# Reshaping a nanobody's interface with a Streptomyces LexA family protein

The target was a LexA family protein from Streptomyces, or possibly one domain of it. The site was a largely helical surface with adjoining loops, where hydrophobic side chains lay among polar and charged ones, many of them acidic.

Target sequence: MRQNSNKISTGVTANHRVEYLTSRQEEILRYIRLAITDQGDAPTVAEIAEQVGLRPSSVHYQLCELETKGAIVRAPGRARGIRLT

Starting binder, a 122-residue nanobody: EVQLVESGGGVVQPGGSLRLSCAASGFTSSIDNWYWYRQAAGIERELIASITFFGRTKYVDSVKGRFTISRDNSENTMYLQMNSLRAEDTGLYYCARGPARLRRGRPVIDYWGQGTLVTVSS

In silico complex, binder last:
Amino acid sequence: MRQNSNKISTGVTANHRVEYLTSRQEEILRYIRLAITDQGDAPTVAEIAEQVGLRPSSVHYQLCELETKGAIVRAPGRARGIRLT
Amino acid sequence: EVQLVESGGGVVQPGGSLRLSCAASGFTSSIDNWYWYRQAAGIERELIASITFFGRTKYVDSVKGRFTISRDNSENTMYLQMNSLRAEDTGLYYCARGPARLRRGRPVIDYWGQGTLVTVSS
């Protein structure tokens, strides 16, 4: 529970399954973690899109994938609704 | 103790080049974006270039292709290479830093430098 990482940064000793993330997904997740840690709140889709050079629709797709893989959860209808699991 | 210090401004002929630098000290954030703004006499300060933590750059149309923003995270320094300078590029150039966040479509800026003057003589 004190681990701040997913498959890309840690070996897991718990019984959770290791999830594969693409390089793009790893980059987005790292940005989300740093934004929460450094600035105290999650980035919006628009902020993520700017940071990684994707269109907002591509960011939505990548966030859906991260949510499916269990790396994040999202509060519907909230611009800063991304939370880490 | 946070400081942004610009340098590299001066007088230059049309068609000439200048390289501006902005050195930062005392910052603790690892994910700040860097910005260059400029202000001509009688006009509001305008954003002209930005660079994100991952190195993505943006420019206003009037400088695109002539100006290049870059950053050196190990030196905590940002640069603006200005080529093919024109009289309309004359003004005060400010570096700025802020979180990678927008407010009403504009970057949130936490810190400003004092500005460096660029004069393009016609």

Residues are numbered sequentially along each chain, not by an antibody scheme. All structures and binding outcomes here were predicted by computer, not measured. Each round tested one substitution in the best design so far, called the reference.

## 1. F54R

The first round replaced Phe54, in the binder's CDR2, with arginine. The starting design could not be placed reliably on the target, so the phenylalanine's contacts were unknown.

The variant was a better predicted binder and became the reference. Its Arg54 lay near the target's Arg30, a pairing of like charges that did not explain the gain.

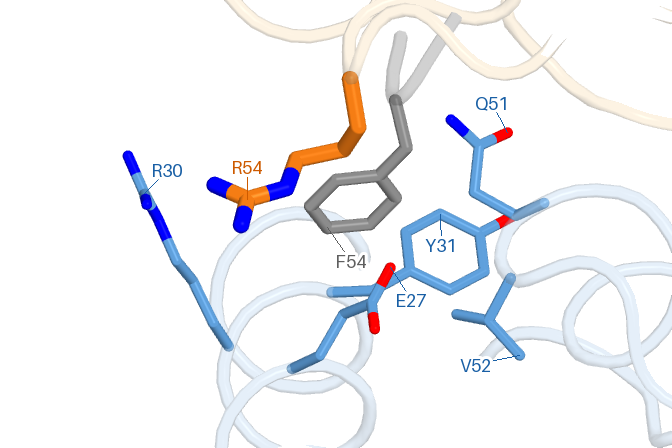
F54R, with the old side chain in gray, the new one in orange, and target residues including Glu27, Arg30 and Gln51 in blue. Only one of the repeated predictions is pictured each time, with dashes for its possible hydrogen bonds; the text counts only contacts that most of the models share.

## 2. A100P

Ala100 in CDR3, whose backbone hydrogen-bonded to the target's Tyr31, was changed to proline.

The design ranked worse and had no dependable pose. Proline lacks an amide hydrogen and restricts the backbone, either of which might have disturbed this part of the loop.

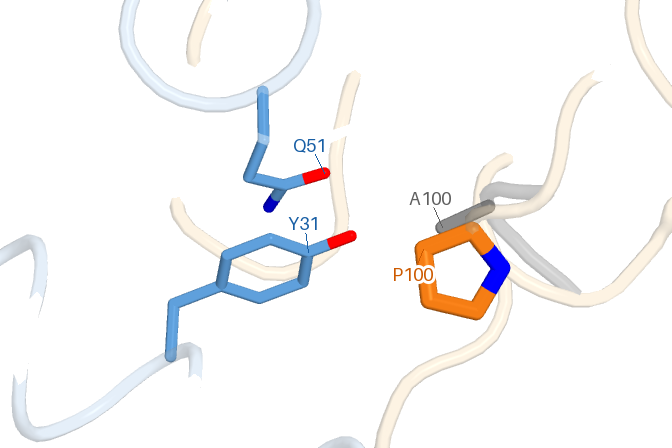
A100P beside the target's Tyr31 and Gln51.

## 3. R101E

Glutamate replaced Arg101 in CDR3. The arginine had packed against the target's Gln39 and Glu47, hydrogen-bonding to the former and forming a salt bridge with the latter. It also hydrogen-bonded to the target backbone at Asp41 and Ala42, close to the target's like-charged Arg80.

This was a far poorer predicted binder, with no reliable placement. Glutamate could not donate those hydrogen bonds and would probably have repelled Glu47.

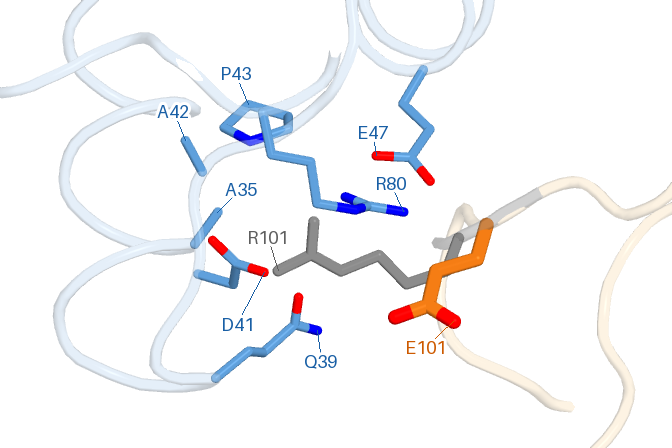
R101E laid onto the reference pose, among target residues including Gln39, Glu47 and Arg80.

## 4. R101Y

Tyrosine was next substituted for the binder's Arg101, which linked the target's Glu47 to the loop at Asp41 and Ala42.

The variant ranked far worse, and its pose was uncertain. Since tyrosine is neutral, the result suggested that losing arginine's interactions was costly even without a charge reversal.

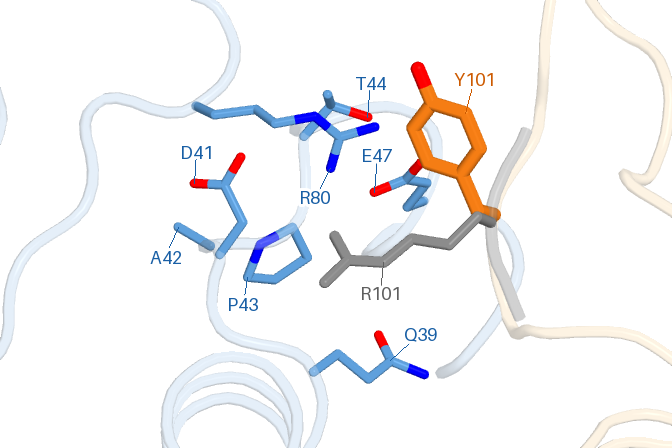
R101Y overlaid on the reference pose, with target residues including Asp41, Ala42 and Glu47.

## 5. A100Y

This round put tyrosine in place of the binder's Ala100, which met the target's Tyr31 through a backbone hydrogen bond.

Predicted binding was far poorer, and no trustworthy complex emerged. Tyrosine retains an ordinary backbone, so the bulk of its ring was the likelier problem.

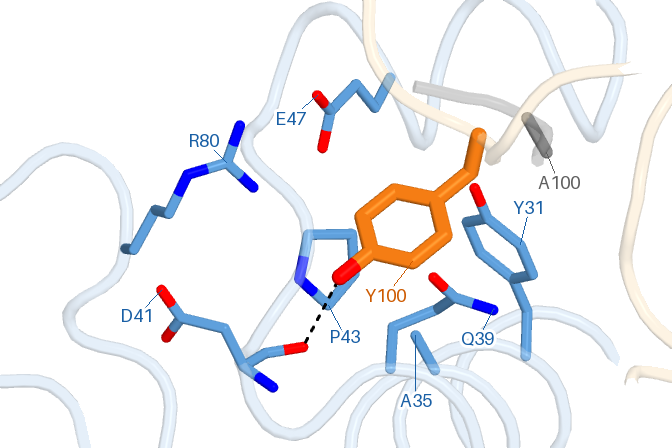
A100Y with surrounding target residues, including Tyr31, Pro43 and Glu47.

## 6. A100I

The binder's Ala100, hydrogen-bonded to the target's Tyr31, was changed to isoleucine.

The design ranked far worse and could not be positioned with confidence. A side chain that branches next to the backbone may have crowded the loop where it approached the target.

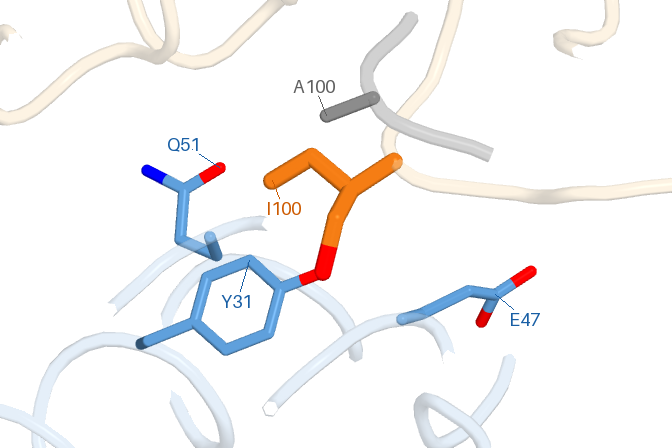
A100I near the target's Tyr31, Glu47 and Gln51.

## 7. A100K

Lysine, long and positively charged, replaced the same CDR3 alanine beside the target's Tyr31.

The result was a far poorer predicted binder without a settled pose. The acidic surroundings apparently did not compensate, and the variants at this position together suggested room for only a small residue.

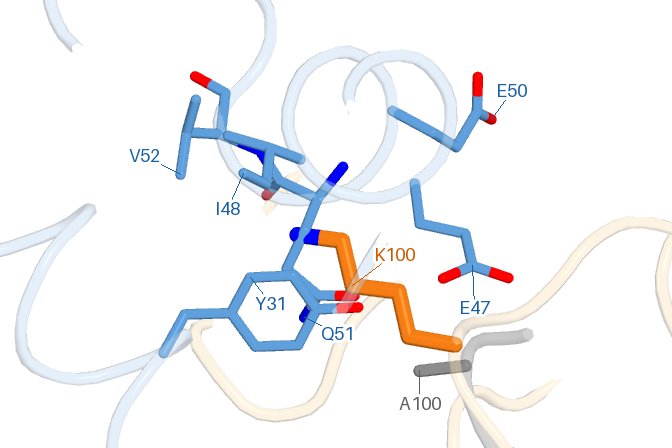
A100K superimposed on the reference pose, with target residues including Tyr31, Glu47 and Glu50.

## 8. K58R

Lys58 in CDR2, which formed a salt bridge with the target's Glu50, became arginine.

The variant ranked about the same, so the reference kept its lysine. Arg58 preserved the salt bridge and also packed against Glu50, suggesting that either positive side chain could serve.

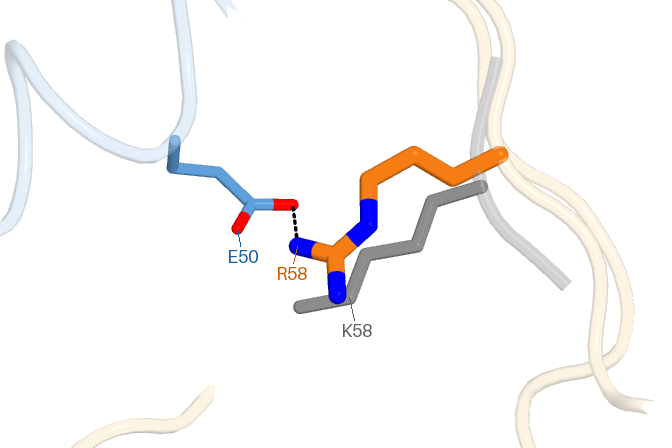
K58R opposite the target's Glu50.

## 9. R101W

Tryptophan took the place of the binder's Arg101, the partner of the target's Gln39, Asp41, Ala42 and Glu47.

It ranked far worse, leaving no reliable pose to inspect. Tryptophan can donate a hydrogen bond, but its rigid, neutral ring probably could not reproduce arginine's polar network.

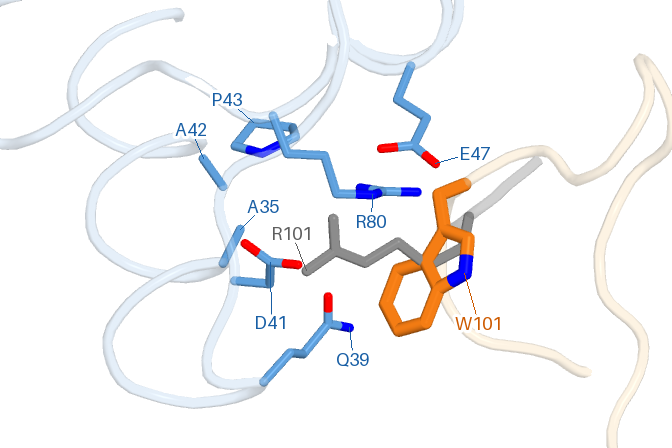
R101W laid onto the reference pose, near target residues including Gln39, Pro43 and Glu47.

## 10. R101S

The binder's Arg101, with its salt bridge to the target's Glu47 and hydrogen bonds to the neighbouring loop, was changed to serine.

This was a poorer predicted binder of uncertain placement, though the drop was smaller than with the other replacements. Serine presumably gave up the same interactions without adding bulk or negative charge.

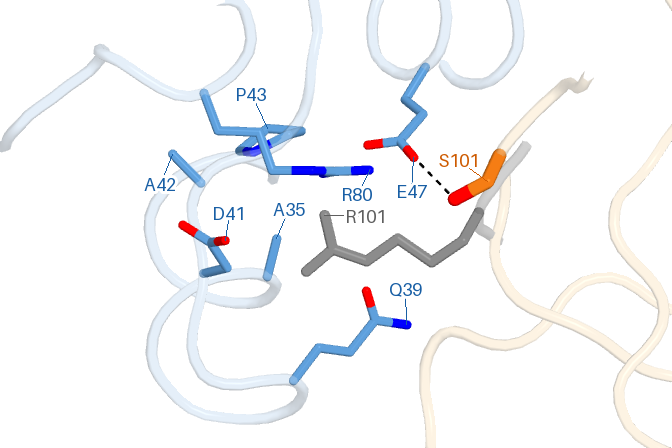
R101S with target residues including Gln39, Asp41 and Glu47.

## 11. S30R

Ser30 in CDR1, which hydrogen-bonded to the target's Asp38, was replaced with arginine.

The design ranked better and became the reference, now carrying F54R+S30R. The binder's new Arg30 formed a salt bridge with Asp38 and lay against the target's Leu34. Arginine probably suited this spot because it offered both a charged tip and a long stem for packing.

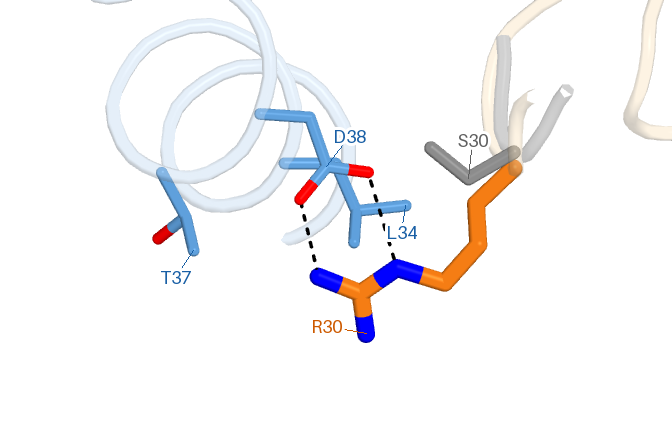
S30R alongside the target's Leu34, Thr37 and Asp38.

## 12. L102Y

Tyrosine replaced Leu102 in CDR3. The leucine had rested on the target's Ala46 and Glu47, with its backbone hydrogen-bonded to Glu47.

The variant ranked worse. Tyr102 kept the interactions with Glu47 but touched the target's Glu50 instead of Ala46, while the binder's Arg101 came into contact with the target's Arg80. Losing the hydrophobic fit at Ala46 may have accounted for the decline.

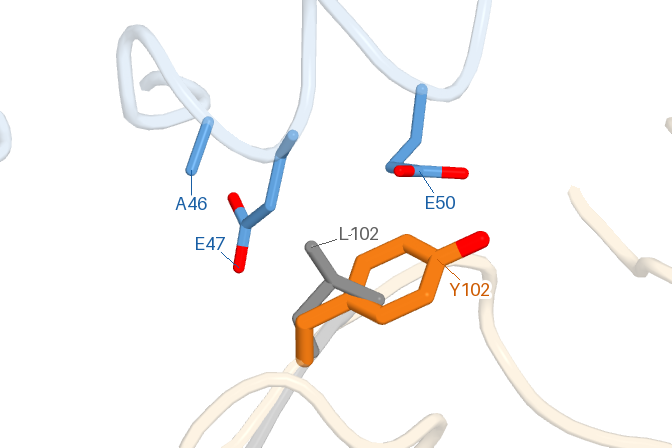
L102Y against the target's Ala46, Glu47 and Glu50.

## 13. I31P

Ile31 in CDR1, nestled against the target's Leu34, Ala35 and Gln39, became proline.

This gave a far poorer predicted binder with no credible pose. Proline probably sacrificed some hydrophobic packing and may also have distorted the loop.

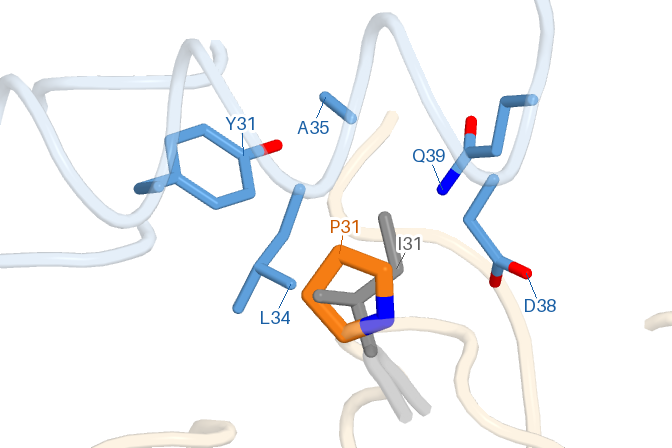
I31P with target residues including Leu34, Ala35 and Gln39.

## 14. I31Y

The same CDR1 isoleucine, in contact with the target's Leu34, Ala35 and Gln39, was exchanged for tyrosine.

The design ranked far worse, and its position on the target was unresolved. Taken with the proline result, this suggested that the patch favored isoleucine's particular aliphatic shape.

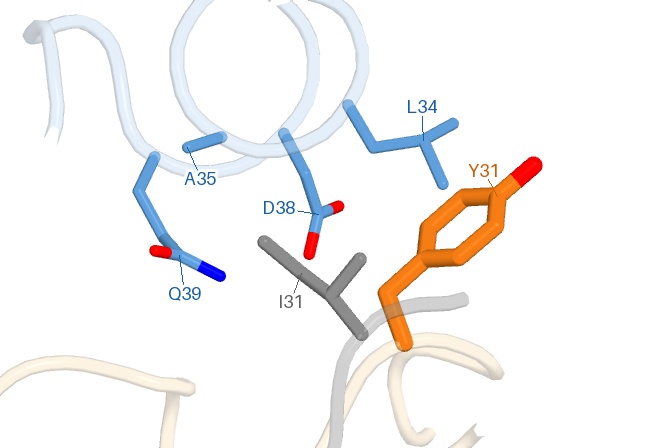
I31Y beside the target's Leu34, Ala35, Asp38 and Gln39.

## 15. R54L

Leucine was substituted for Arg54 in CDR2, which had been sitting near the target's Arg30.

The variant was a far better predicted binder and became the reference, retaining S30R. Leu54 packed against the target's Glu27, and its backbone hydrogen-bonded to the target's Gln51. The binder's Thr52 gained a hydrogen bond to the Gln51 backbone. The binder's Phe53 traded its packing on Gln51 for a hydrogen bond from its own backbone, and settled against the target's Arg30. Relief of charge repulsion, together with a well-fitting side chain, probably let CDR2 seat more favorably.

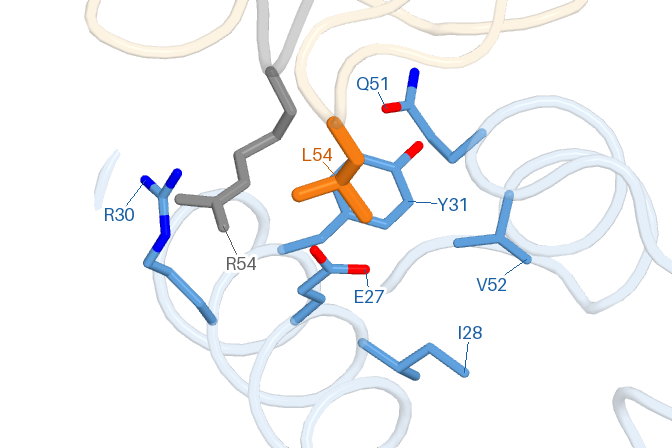
R54L among target residues including Glu27, Arg30 and Gln51.

## 16. L54F

The binder's Leu54, which touched the target's Glu27 and hydrogen-bonded to Gln51, was returned to the original phenylalanine.

It ranked far worse. The ring contacted the target's Glu27, Tyr31, Gln51 and Val52, but the binder's Phe53 left Tyr31. In CDR3, Pro99 and Arg101 lost hydrogen bonds to the target's Gln39 and Ala42, respectively, although CDR1 gained contacts with Asp38 and Gln39. The rigid ring may have shifted the whole binder, which would also fit the advantage of flexible arginine in the first round.

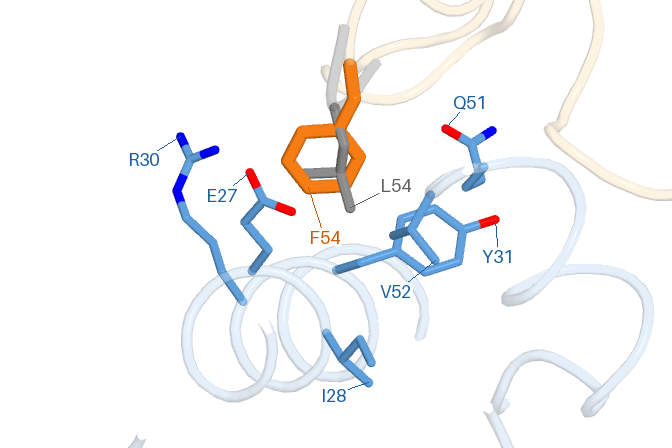
L54F with target residues including Glu27, Tyr31, Gln51 and Val52.

## 17. L102H

Histidine replaced the binder's Leu102, which packed against the target's Ala46 and Glu47 and made a backbone hydrogen bond to the latter.

Predicted binding was far poorer. His102 exchanged those interactions for contact with the target's Glu50. CDR1 gained contacts with the target's Asp38 and Gln39, but its Arg30 left Leu34, and the binder's Pro99 and Ala100 lost their backbone hydrogen bonds. Like tyrosine, this polar ring seemed a poor match for the surface at Ala46.

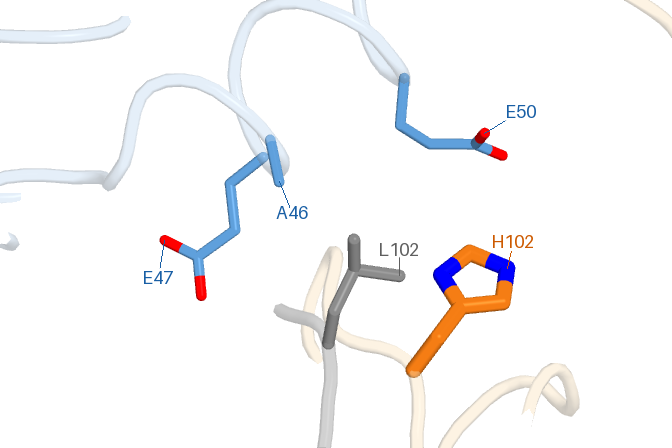
L102H near the target's Ala46, Glu47 and Glu50.

## 18. P99L

Pro99 in CDR3, whose backbone hydrogen-bonded to the target's Gln39, became leucine.

The variant ranked far worse. Leu99 packed against Gln39 but lost the hydrogen bond, and new contacts from the binder's Arg30, Ile31 and Arg56 did not compensate. Proline may have held CDR3 in a shape suited to the site.

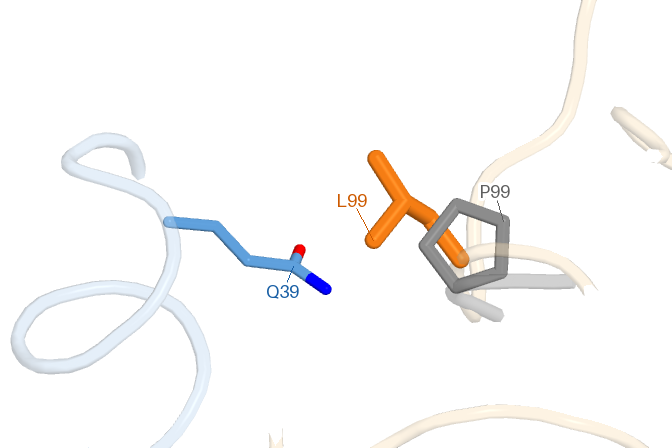
P99L next to the target's Gln39.

## The final design

The best design came from round 15 and differed from the start by S30R+F54L. It ranked far better than the starting nanobody and had a confidently predicted interface.

Final sequence: EVQLVESGGGVVQPGGSLRLSCAASGFTSRIDNWYWYRQAAGIERELIASITFLGRTKYVDSVKGRFTISRDNSENTMYLQMNSLRAEDTGLYYCARGPARLRRGRPVIDYWGQGTLVTVSS

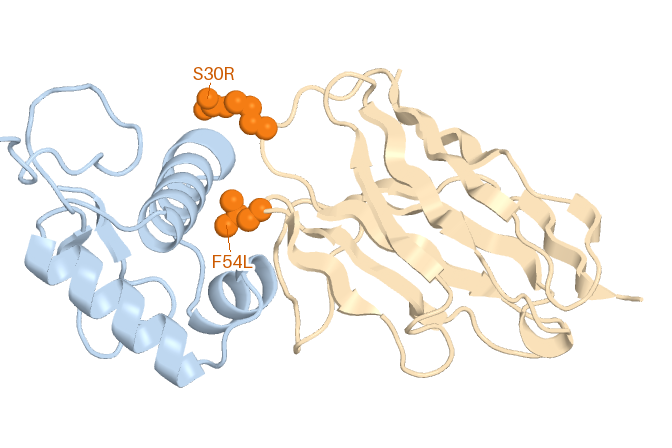
The whole final complex, with the target in pale blue, the binder in pale orange, and the side chains that differ from the start as orange spheres.

## What this target wants from a binder

In CDR3, the predictions favored keeping Pro99, Ala100, Arg101 and Leu102. Proline and a small alanine presented their backbones to the target's Gln39 and Tyr31. Arginine paired with the target's Glu47 and hydrogen-bonded to the nearby loop, while leucine covered the target's Ala46. Every replacement tried in this stretch ranked worse.

In CDR1, they favored a long, positive side chain at position 30, reaching the target's Asp38 and Leu34, and isoleucine at 31 against the target's Tyr31, Leu34 and Ala35.

In CDR2, they favored leucine at 54, with the binder's Thr52, Phe53 and Leu54 joining Asn33 of CDR1 in hydrogen bonding to the target's Gln51. Either lysine or arginine served at 58, opposite the target's Glu50.

The predictions argued against aromatic rings at binder positions 31, 54 and 100 to 102, and against proline at 31 or 100. Despite the acidic site, added positive charge was no general remedy: lysine at 100 ranked far below alanine, and arginine at 54 far below leucine. Extra local contacts likewise appeared to count for little when they came at the expense of the CDR3 hydrogen bonds.